Substitutions in a minibinder against coenzyme PQQ synthesis protein D

The target is coenzyme PQQ synthesis protein D from Acidobacteriaceae, and the sequence used here may be a single domain of it. The site spans a short strand, nearby loops and a helical surface, and it mixes hydrophobic side chains with charged ones.

Target sequence: MNLDSVPRLSLGCRLHPGGEALLIPEGALNLKGPAREVLARLDGKRSIAEIAADLLGEFPGVPAELIQQDVLALLERMQQRGVIRYEP

Starting design, a helical minibinder of 91 residues: SNGMTPEEQLAFLEKEIKRARKEKLSKRKRRSLKRLEKYLARLEKAMKRLKELEEEGSEAEEAKEERRRLEEERAALIFRMKNILQSMDAD

Co-folded model of the target and the binder:
Amino acid sequence: MNLDSVPRLSLGCRLHPGGEALLIPEGALNLKGPAREVLARLDGKRSIAEIAADLLGEFPGVPAELIQQDVLALLERMQQRGVIRYEP
Amino acid sequence: SNGMTPEEQLAFLEKEIKRARKEKLSKRKRRSLKRLEKYLARLEKAMKRLKELEEEGSEAEEAKEERRRLEEERAALIFRMKNILQSMDAD
């Protein structure tokens, strides 16, 4: 997984309409701040680089490189949990 | 933005860390908690210094640069700490 990867939610995973949980087949995962904003932008069309750039407006004062690093780490963890997939 | 002030975000982070201290944690989660404790100390220090700078009201370039640096550090620490908490929950 890298900045050019295009992520999406795995089948059976969806953001709760109320916005603070990710619904998964096993139940729900509570979302804390940045994760909610990242997962809301998974459309299967934008790369991780494009998602991170869009997030700059949501987290004023956070350096762009830090957003990229932590978004990648978050999505790698979510992929290991089986809640996201990516292409290529 | 999510509408929370930096002070409200600090209170949230303190509450989550206090909760984590009371749980039985895996080795990985205990390492994450140790990182959170170090970041919390830095966040508290940065916010205290920012309050001091505001009270001093200096227009000196050194004070402006220190304020800018600390505001960036505050934002970065909050962002990273929330991501560590999220990673602990996903584990």
């Amino acid at each position: 997984m890298n900045l050019d990867s295009v992520p999406r939610l795995s089948l059976g995973c969806r953001l709760h309409p109320g916005g603070e949980a990710l619904l998964i087949p096993e139940g729900a995962l509570n979302l804390k701040g940045p994760a909610r904003e990242v997962l809301a932008r998974l459309d299967g069309k934008r790369s991780i680089a494009e998602i991170a750039a869009d997030l700059l407006g949501e987290f004023p004062g956070v350096p762009a490189e830090l957003i990229q690093q932590d978004v990648l780490a978050l999505l790698e963890r979510m992929q290991q949990r089986g809640v996201i997939r990516y292409e290529p | 933005s999510n509408g929370m002030t930096p002070e409200e975000q600090l209170a949230f982070l303190e509450k989550e860390i206090k909760r984590a201290r009371k749980e039985k944690l895996s080795k990985r989660k205990r390492r994450s908690l140790k990182r959170l404790e170090k970041y919390l100390a830095r966040l508290e220090k940065a916010m205290k210094r920012l309050k001091e700078l505001e009270e001093e009201g200096s227009e000196a370039e050194e004070a402006k640069e220190e304020r800018r640096r600390l505001e960036e550090e505050r934002a970065a620490l909050i962002f990273r700490m929330k991501n560590i908490l999220q990673s602990m929950d996903a584990d």

Nothing here comes from a binding experiment; every structure and every effect is predicted.

The binder meets the target mainly through its third helix. This helix runs from the target's loop at Phe59 to Pro63, past target Pro34 and Asp70, toward target Arg77 and Arg81, with the target's segment from Leu29 to Lys32 alongside. Substitutions always refer to the binder. Each variant is built from and compared with the reference, meaning the best design so far, which at the outset is the starting design.

Variant 1 combines Arg28Lys in helix 2 with Phe79Lys in helix 3. Arg28 lies against target Arg77, close to a like charge, while Phe79 sits among target Pro34, Phe59, Val62, Ile67 and Asp70. Predicted affinity falls sharply, and the calculation finds no reliable placement for the binder. Putting a charged amine into a mostly hydrophobic pocket is the likelier cause, since the change at position 28 preserves charge, but the two effects are not separated.

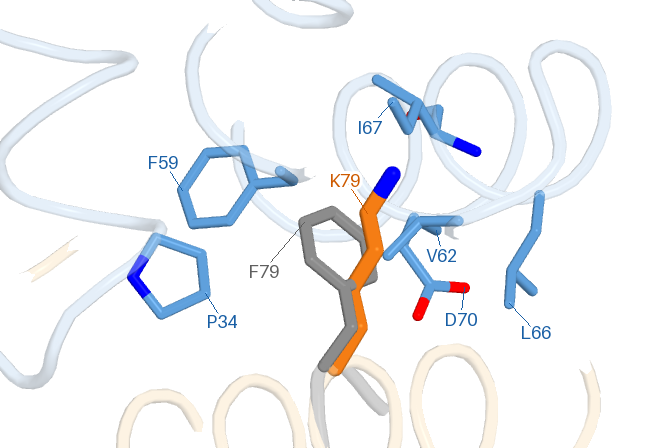
Phe79Lys is overlaid on the reference complex near target Pro34, Phe59, Val62 and Ile67, with the old side chain gray, the new one orange and target residues blue. Only one of the repeated predictions is pictured each time, with dashes for its possible hydrogen bonds; the description keeps to bonds found in a majority of the models.

Variant 2 pairs Arg28Ser with Gln86Glu in helix 3. Arg28 neighbors target Arg77. Gln86 hydrogen bonds to the backbone of target Asn30 and Lys32 and rests against target Leu31, Ala35 and Leu74. The calculation strongly disfavors the pair and yields no trustworthy complex. Glutamate has nearly the shape of glutamine, but it cannot donate a hydrogen bond to a backbone carbonyl and its charge is costly to bury. That could explain the result, although Arg28Ser may contribute.

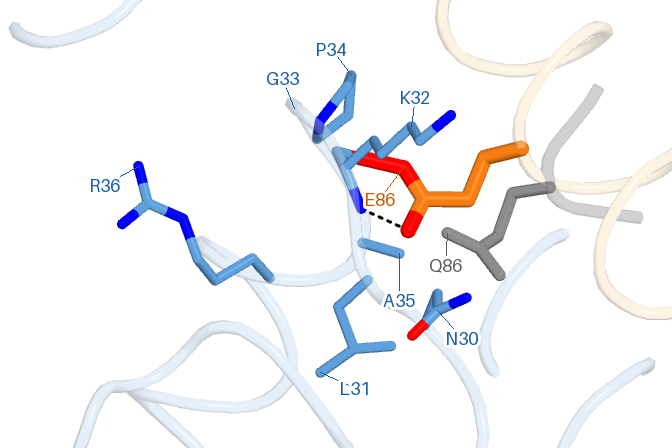
Gln86Glu is shown beside the target segment from Asn30 to Arg36.

Variant 3 carries Arg80Asn alone. In the reference, this helix 3 arginine leans on target Leu66 and forms a salt bridge with target Asp70. The predicted effect is strongly negative, leaving the binder's position uncertain. Asparagine is short and neutral, so it probably gives up both the charge pairing and the long aliphatic stem that reaches the leucine.

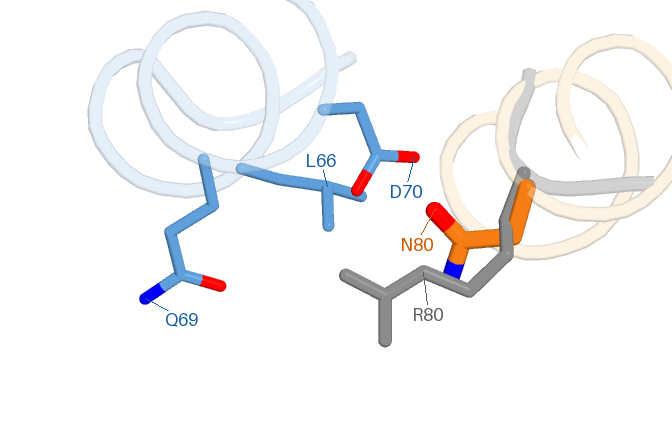
Arg80Asn is overlaid on the reference complex with target Leu66, Gln69 and Asp70.

Variant 4, Arg80Gln, puts a longer amide in place of the same arginine beside target Leu66 and Asp70. It is expected to be a much weaker binder, and no dependable binding arrangement emerges. An extra methylene does not repair the loss seen with asparagine, which suggests that the position needs the charge of arginine, its full reach, or both.

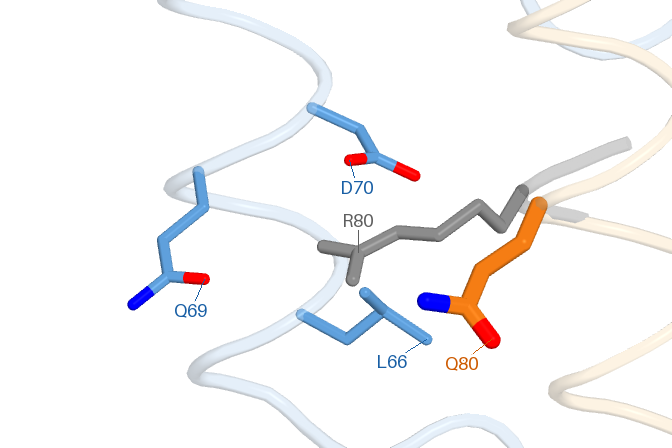
Arg80Gln appears with target Leu66, Gln69 and Asp70.

Variant 5 makes Ser1His at the binder's amino terminus and Leu85Ala in helix 3. Ser1 only grazes target Glu58, whereas Leu85 lies against target Lys32. Predicted affinity drops steeply, and the interface is too uncertain to read. Leucine can cover the hydrocarbon part of a lysine in a way that alanine cannot, so Leu85Ala is the more plausible cause, though neither substitution is tested alone.

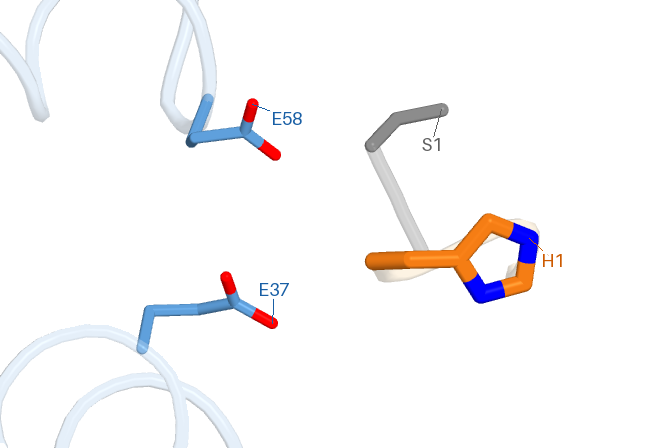
Ser1His is overlaid on the reference complex with target Glu37 and Glu58.

In variant 6, Phe79His exchanges the ring lodged among target Pro34, Phe59, Val62 and Ile67 for an imidazole. The substitution is heavily disfavored by the calculation, which cannot place the binder with confidence. Histidine is flat and aromatic but smaller and much more polar, so a ring alone appears insufficient for this pocket.

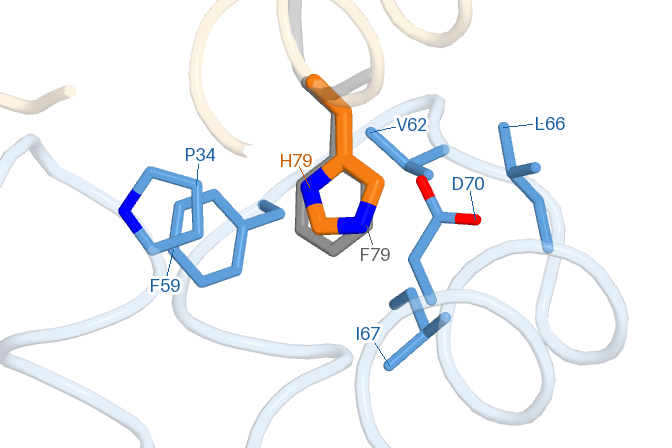
Phe79His is overlaid on the reference complex among target Pro34, Phe59, Val62, Leu66, Ile67 and Asp70.

Variant 7 joins Glu16Thr in helix 1 with Asp89Ser in helix 3. Both original carboxylates form salt bridges with target Lys32. The predicted effect is large and negative, with no well-defined complex. Short hydroxyl side chains cannot balance the lysine's charge, so lost electrostatic attraction is a reasonable explanation, though the share of each substitution is unknown.

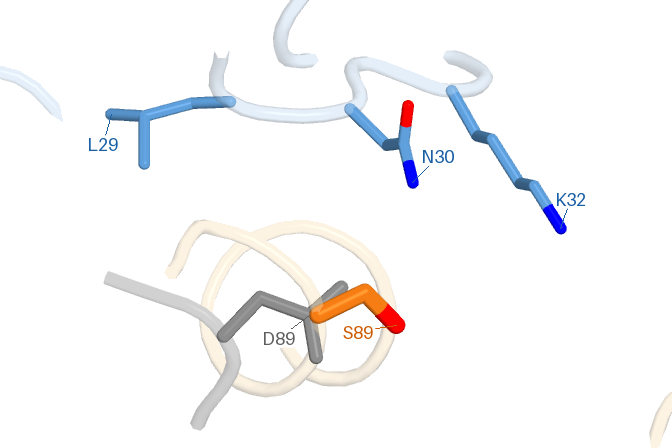
Asp89Ser is drawn with target Leu29, Asn30 and Lys32.

Variant 8 is Phe79Met, which places a flexible hydrophobic chain where the ring contacts target Pro34, Phe59, Val62, Ile67 and Asp70. Predicted affinity falls far below that of the reference, and the binding mode is unresolved. Hydrophobicity by itself also seems inadequate: methionine probably lacks the broad, rigid face that lets phenylalanine meet several walls of the pocket at once.

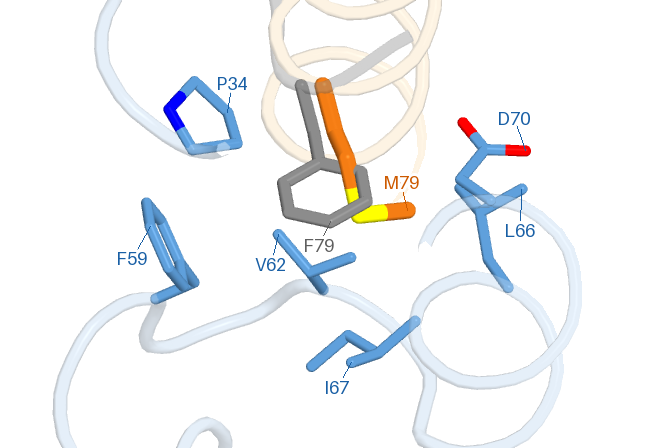
Phe79Met is overlaid on the reference complex near target Pro34, Phe59, Val62 and Ile67.

Variant 9 introduces Asn83His, one helical turn beyond binder Phe79. Asn83 touches target Pro34 and hydrogen bonds to target Asp70. A much weaker binder is expected, and the model gives no credible view of the new contacts. The bulkier ring may not fit between these neighbors, or it may hold its hydrogen-bonding atoms at an unsuitable angle.

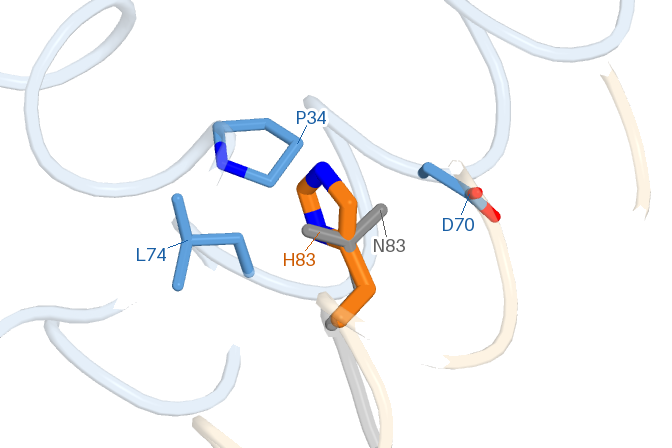
Asn83His is shown with target Pro34, Asp70 and Leu74.

Variant 10, Ser87Trp, enlarges a helix 3 residue that makes only glancing contact with target Arg77. The calculation strongly disfavors it. The modelled tryptophan does lie against target Leu74, Arg77 and Met78, so the contacts do not explain the result. One possibility is that so large a ring disturbs the seating of the rest of the helix.

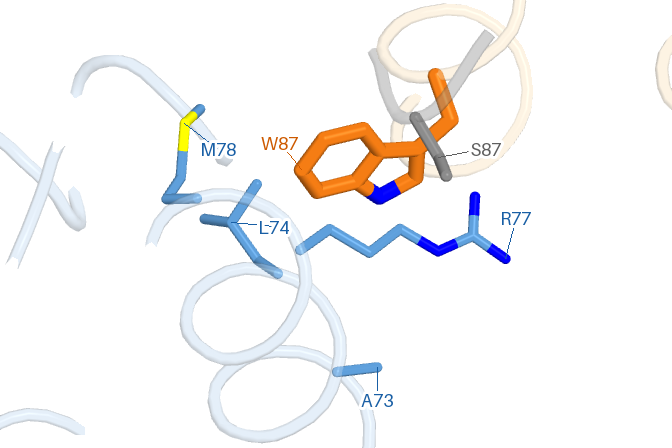
Ser87Trp is shown beside target Ala73, Leu74, Arg77 and Met78.

Variant 11 makes Asp89Gly, removing the aspartate that pairs with target Lys32 while leaving binder Glu16 in place. Predicted affinity falls a long way, and the binder has no settled position. A change at position 89 is therefore enough by itself to cause a large predicted loss. The missing salt bridge is a likely reason, and glycine may also loosen the end of the helix.

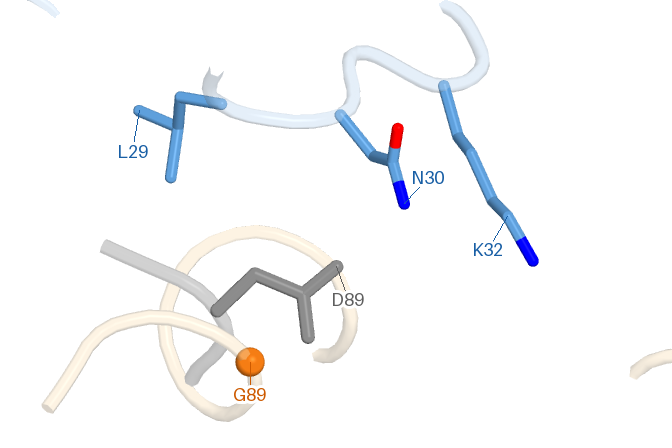
Asp89Gly appears with target Leu29, Asn30 and Lys32.

Variant 12, Phe79Gly, removes the side chain that sits between target Pro34 and target Phe59, Val62 and Ile67. The predicted effect is severely negative, and no convincing complex forms in the model. Glycine presumably leaves the pocket empty and makes the helix more flexible. Together with histidine and methionine, it points to a need for a large, flat, nonpolar side chain here.

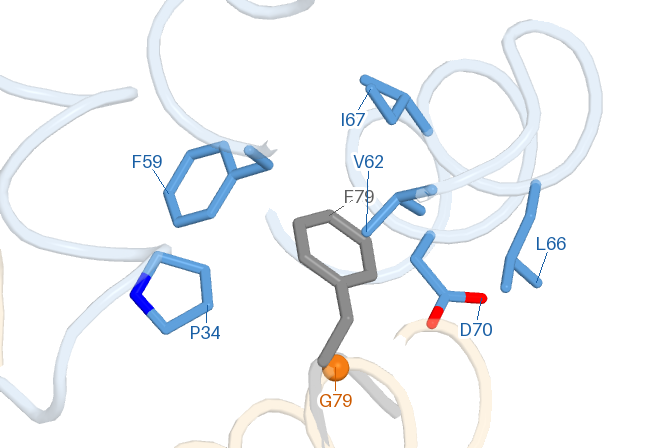
Phe79Gly is overlaid on the reference complex with target Pro34, Phe59, Val62, Leu66, Ile67 and Asp70.

Variant 13 carries Ala90Leu at the end of helix 3, where the alanine makes a backbone hydrogen bond to target Arg81. Predicted affinity rises. Leucine keeps that bond and adds side-chain contact with target Leu29, Arg77, Met78 and Arg81. It probably covers a hydrophobic patch, formed by leucine, methionine and the arginine stems, that alanine is too short to reach. This variant becomes the reference, and Ala90Leu is carried forward.

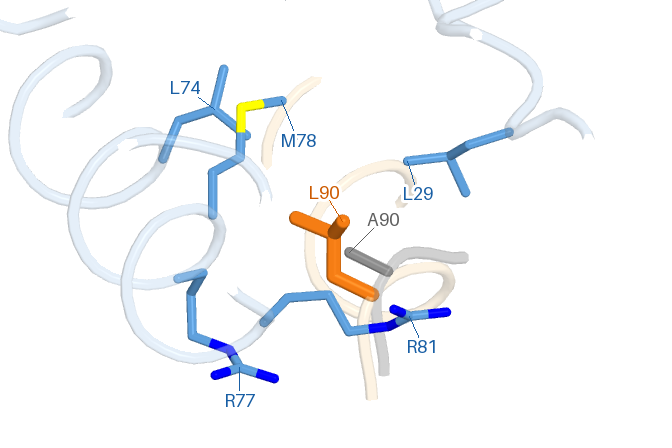
Ala90Leu is shown among target Leu29, Leu74, Arg77, Met78 and Arg81.

Variant 14 makes two charge-preserving substitutions in helix 3, Glu72Asp and Arg80Lys. In the current reference, Glu72 just brushes target Gly61, while Arg80 rests on target Leu66, hydrogen bonds to target Gln69 and pairs with target Asp70. The variant is expected to be a weaker binder and is not kept. Asp72 remains marginal, and Lys80 retains the leucine contact but neither polar interaction. Elsewhere, binder Phe79 gains contact with target Leu66, binder Leu90 loses its packing against target Arg81, and binder Arg19 approaches the like charge of target Lys32. The lost polar interactions suggest that arginine's branched guanidinium group matters beyond its charge, although Arg80Lys is not isolated.

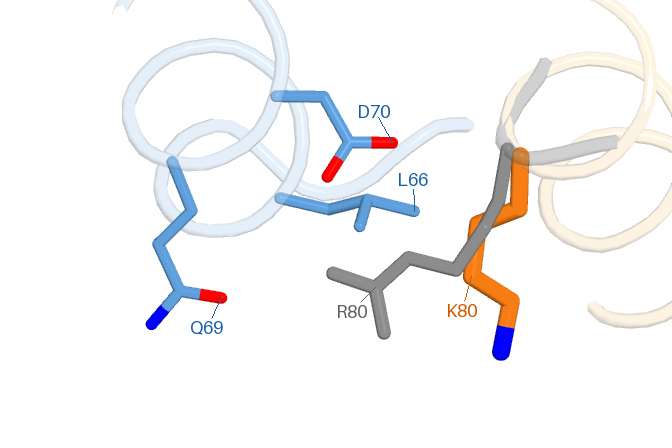
Arg80Lys is drawn with target Leu66, Gln69 and Asp70.

Variant 15 combines Ala76Gly and Ser87Ile, both in helix 3. Ala76 lightly touches target Val62, Pro63 and Leu66, and Ser87 skims target Leu74 and Arg77. The pair is favored by the calculation. Gly76 stays in faint contact with the same neighbors, while Ile87 settles against target Ala73, Leu74 and Arg77. Binder Glu72, Ala75 and Phe79 gain packing against target Pro63, Val62 and Leu66, respectively, whereas binder Phe12 draws away from target Lys32 and binder Asn83 from target Pro34. Isoleucine may supply hydrophobic surface without the bulk of tryptophan, and glycine may let the helix sit closer, but the gain cannot be assigned to either alone. Both join Ala90Leu in the new reference.

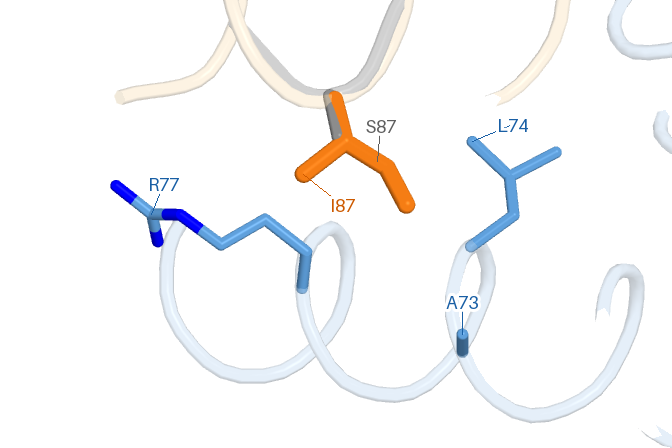
Ser87Ile is shown beside target Ala73, Leu74 and Arg77.

Variant 16 is Phe12Tyr in helix 1, at a residue with no consistent target contact in this reference. Predicted affinity is essentially unchanged. The tyrosine only just reaches target Lys32, so its added hydroxyl probably has little to do at this edge of the interface. The reference keeps Phe12.

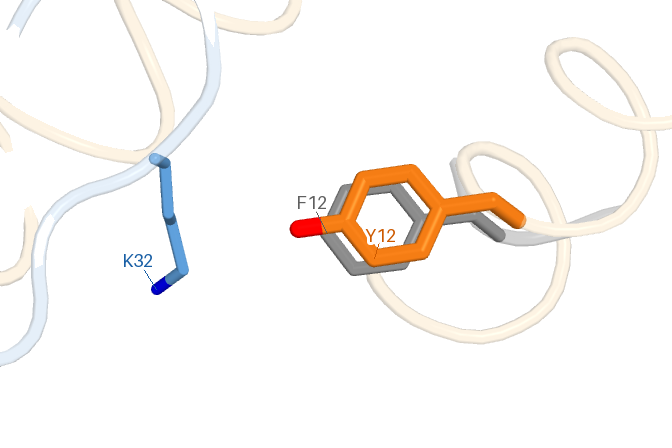
Phe12Tyr appears with target Lys32.

Variant 17 pairs Ile87Arg with Asp89Ala. Ile87 lies on target Ala73, Leu74 and Arg77, and Asp89 forms its salt bridge with target Lys32. The predicted effect is negative, so the reference stands. Arg87 contacts the same residues as isoleucine, but Ala89 loses the salt bridge and merely grazes target Leu29 and Arg81. Binder Glu16 picks up a salt bridge with target Lys32, and binder Asn83 regains contact with target Pro34 while losing a hydrogen bond to the backbone of target Asp70. Removing the aspartate and placing a positive charge near target Arg77 could each contribute.

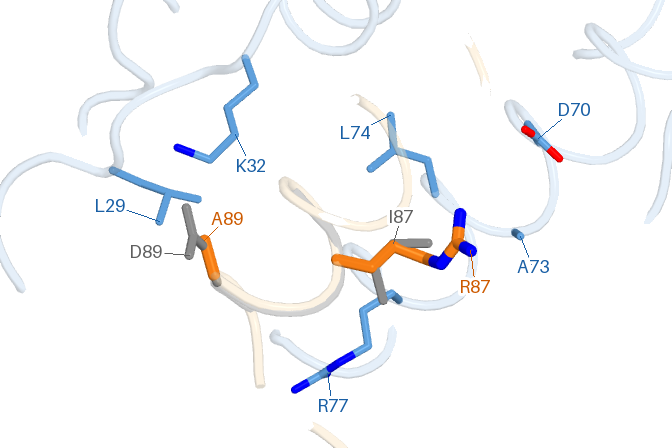
Ile87Arg and Asp89Ala are shown with target Leu29, Lys32, Asp70, Ala73, Leu74 and Arg77.

Variant 18 combines Phe79Lys with Asp91Gln at the binder's carboxyl terminus. Phe79 now contacts target Pro34, Phe59, Val62, Leu66, Ile67 and Asp70, and Asp91 forms a salt bridge with target Arg77. Predicted affinity falls sharply, and the binder can no longer be placed reliably. The lysine probably suits the pocket poorly, in line with the other substitutions at position 79, and the neutral glutamine may add to the loss. Neither is kept.

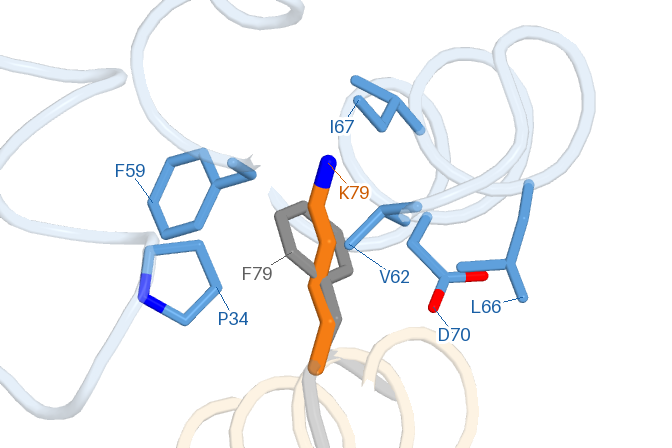
Phe79Lys is overlaid on the reference complex among target Pro34, Phe59, Val62, Leu66, Ile67 and Asp70.

The best design overall is variant 15, which carries Ala76Gly, Ser87Ile and Ala90Leu. Its interface is modelled with confidence, and it is expected to be a much stronger binder than the starting design.

Final sequence: SNGMTPEEQLAFLEKEIKRARKEKLSKRKRRSLKRLEKYLARLEKAMKRLKELEEEGSEAEEAKEERRRLEEERAGLIFRMKNILQIMDLD

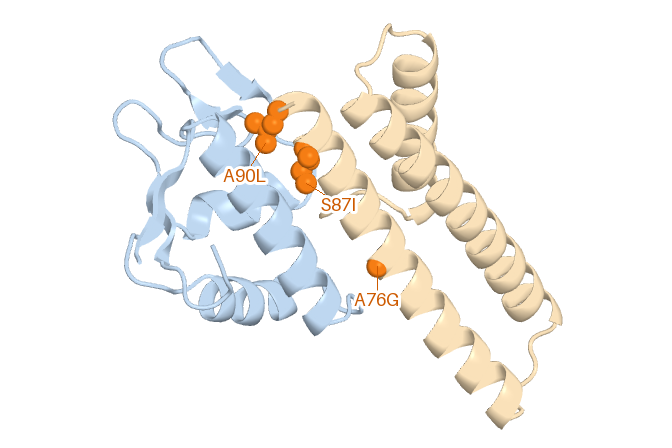
The whole final complex is shown with the target pale blue, the binder pale orange and the side chains that differ from the start as orange spheres.

The predictions favor a binder that lays one helix across the site, with phenylalanine at position 79 filling the pocket around target Pro34, Phe59, Val62 and Ile67. Beside it, they prefer binder Arg80, which reaches target Gln69 and Asp70, and the compact amide of binder Asn83. Farther along, they favor medium-sized aliphatic side chains: leucine at position 90 against target Leu29 and Met78, and isoleucine at position 87 against target Ala73 and Leu74, the latter supported only together with glycine at position 76. They also favor aspartate at position 89 facing target Lys32. Binder Gln86, which bonds to the target backbone, and binder Leu85 and Asp91 appear worth keeping, although that evidence comes from paired substitutions.

The calculation disfavors polar, flexible or very small replacements at position 79, shorter side chains at 80, histidine at 83, tryptophan at 87 and loss of the acid at 89. Predicted affinity is highest when the aromatic anchor and its polar neighbors are preserved and moderately sized hydrophobic side chains cover the target surface near the end of the binder's helix.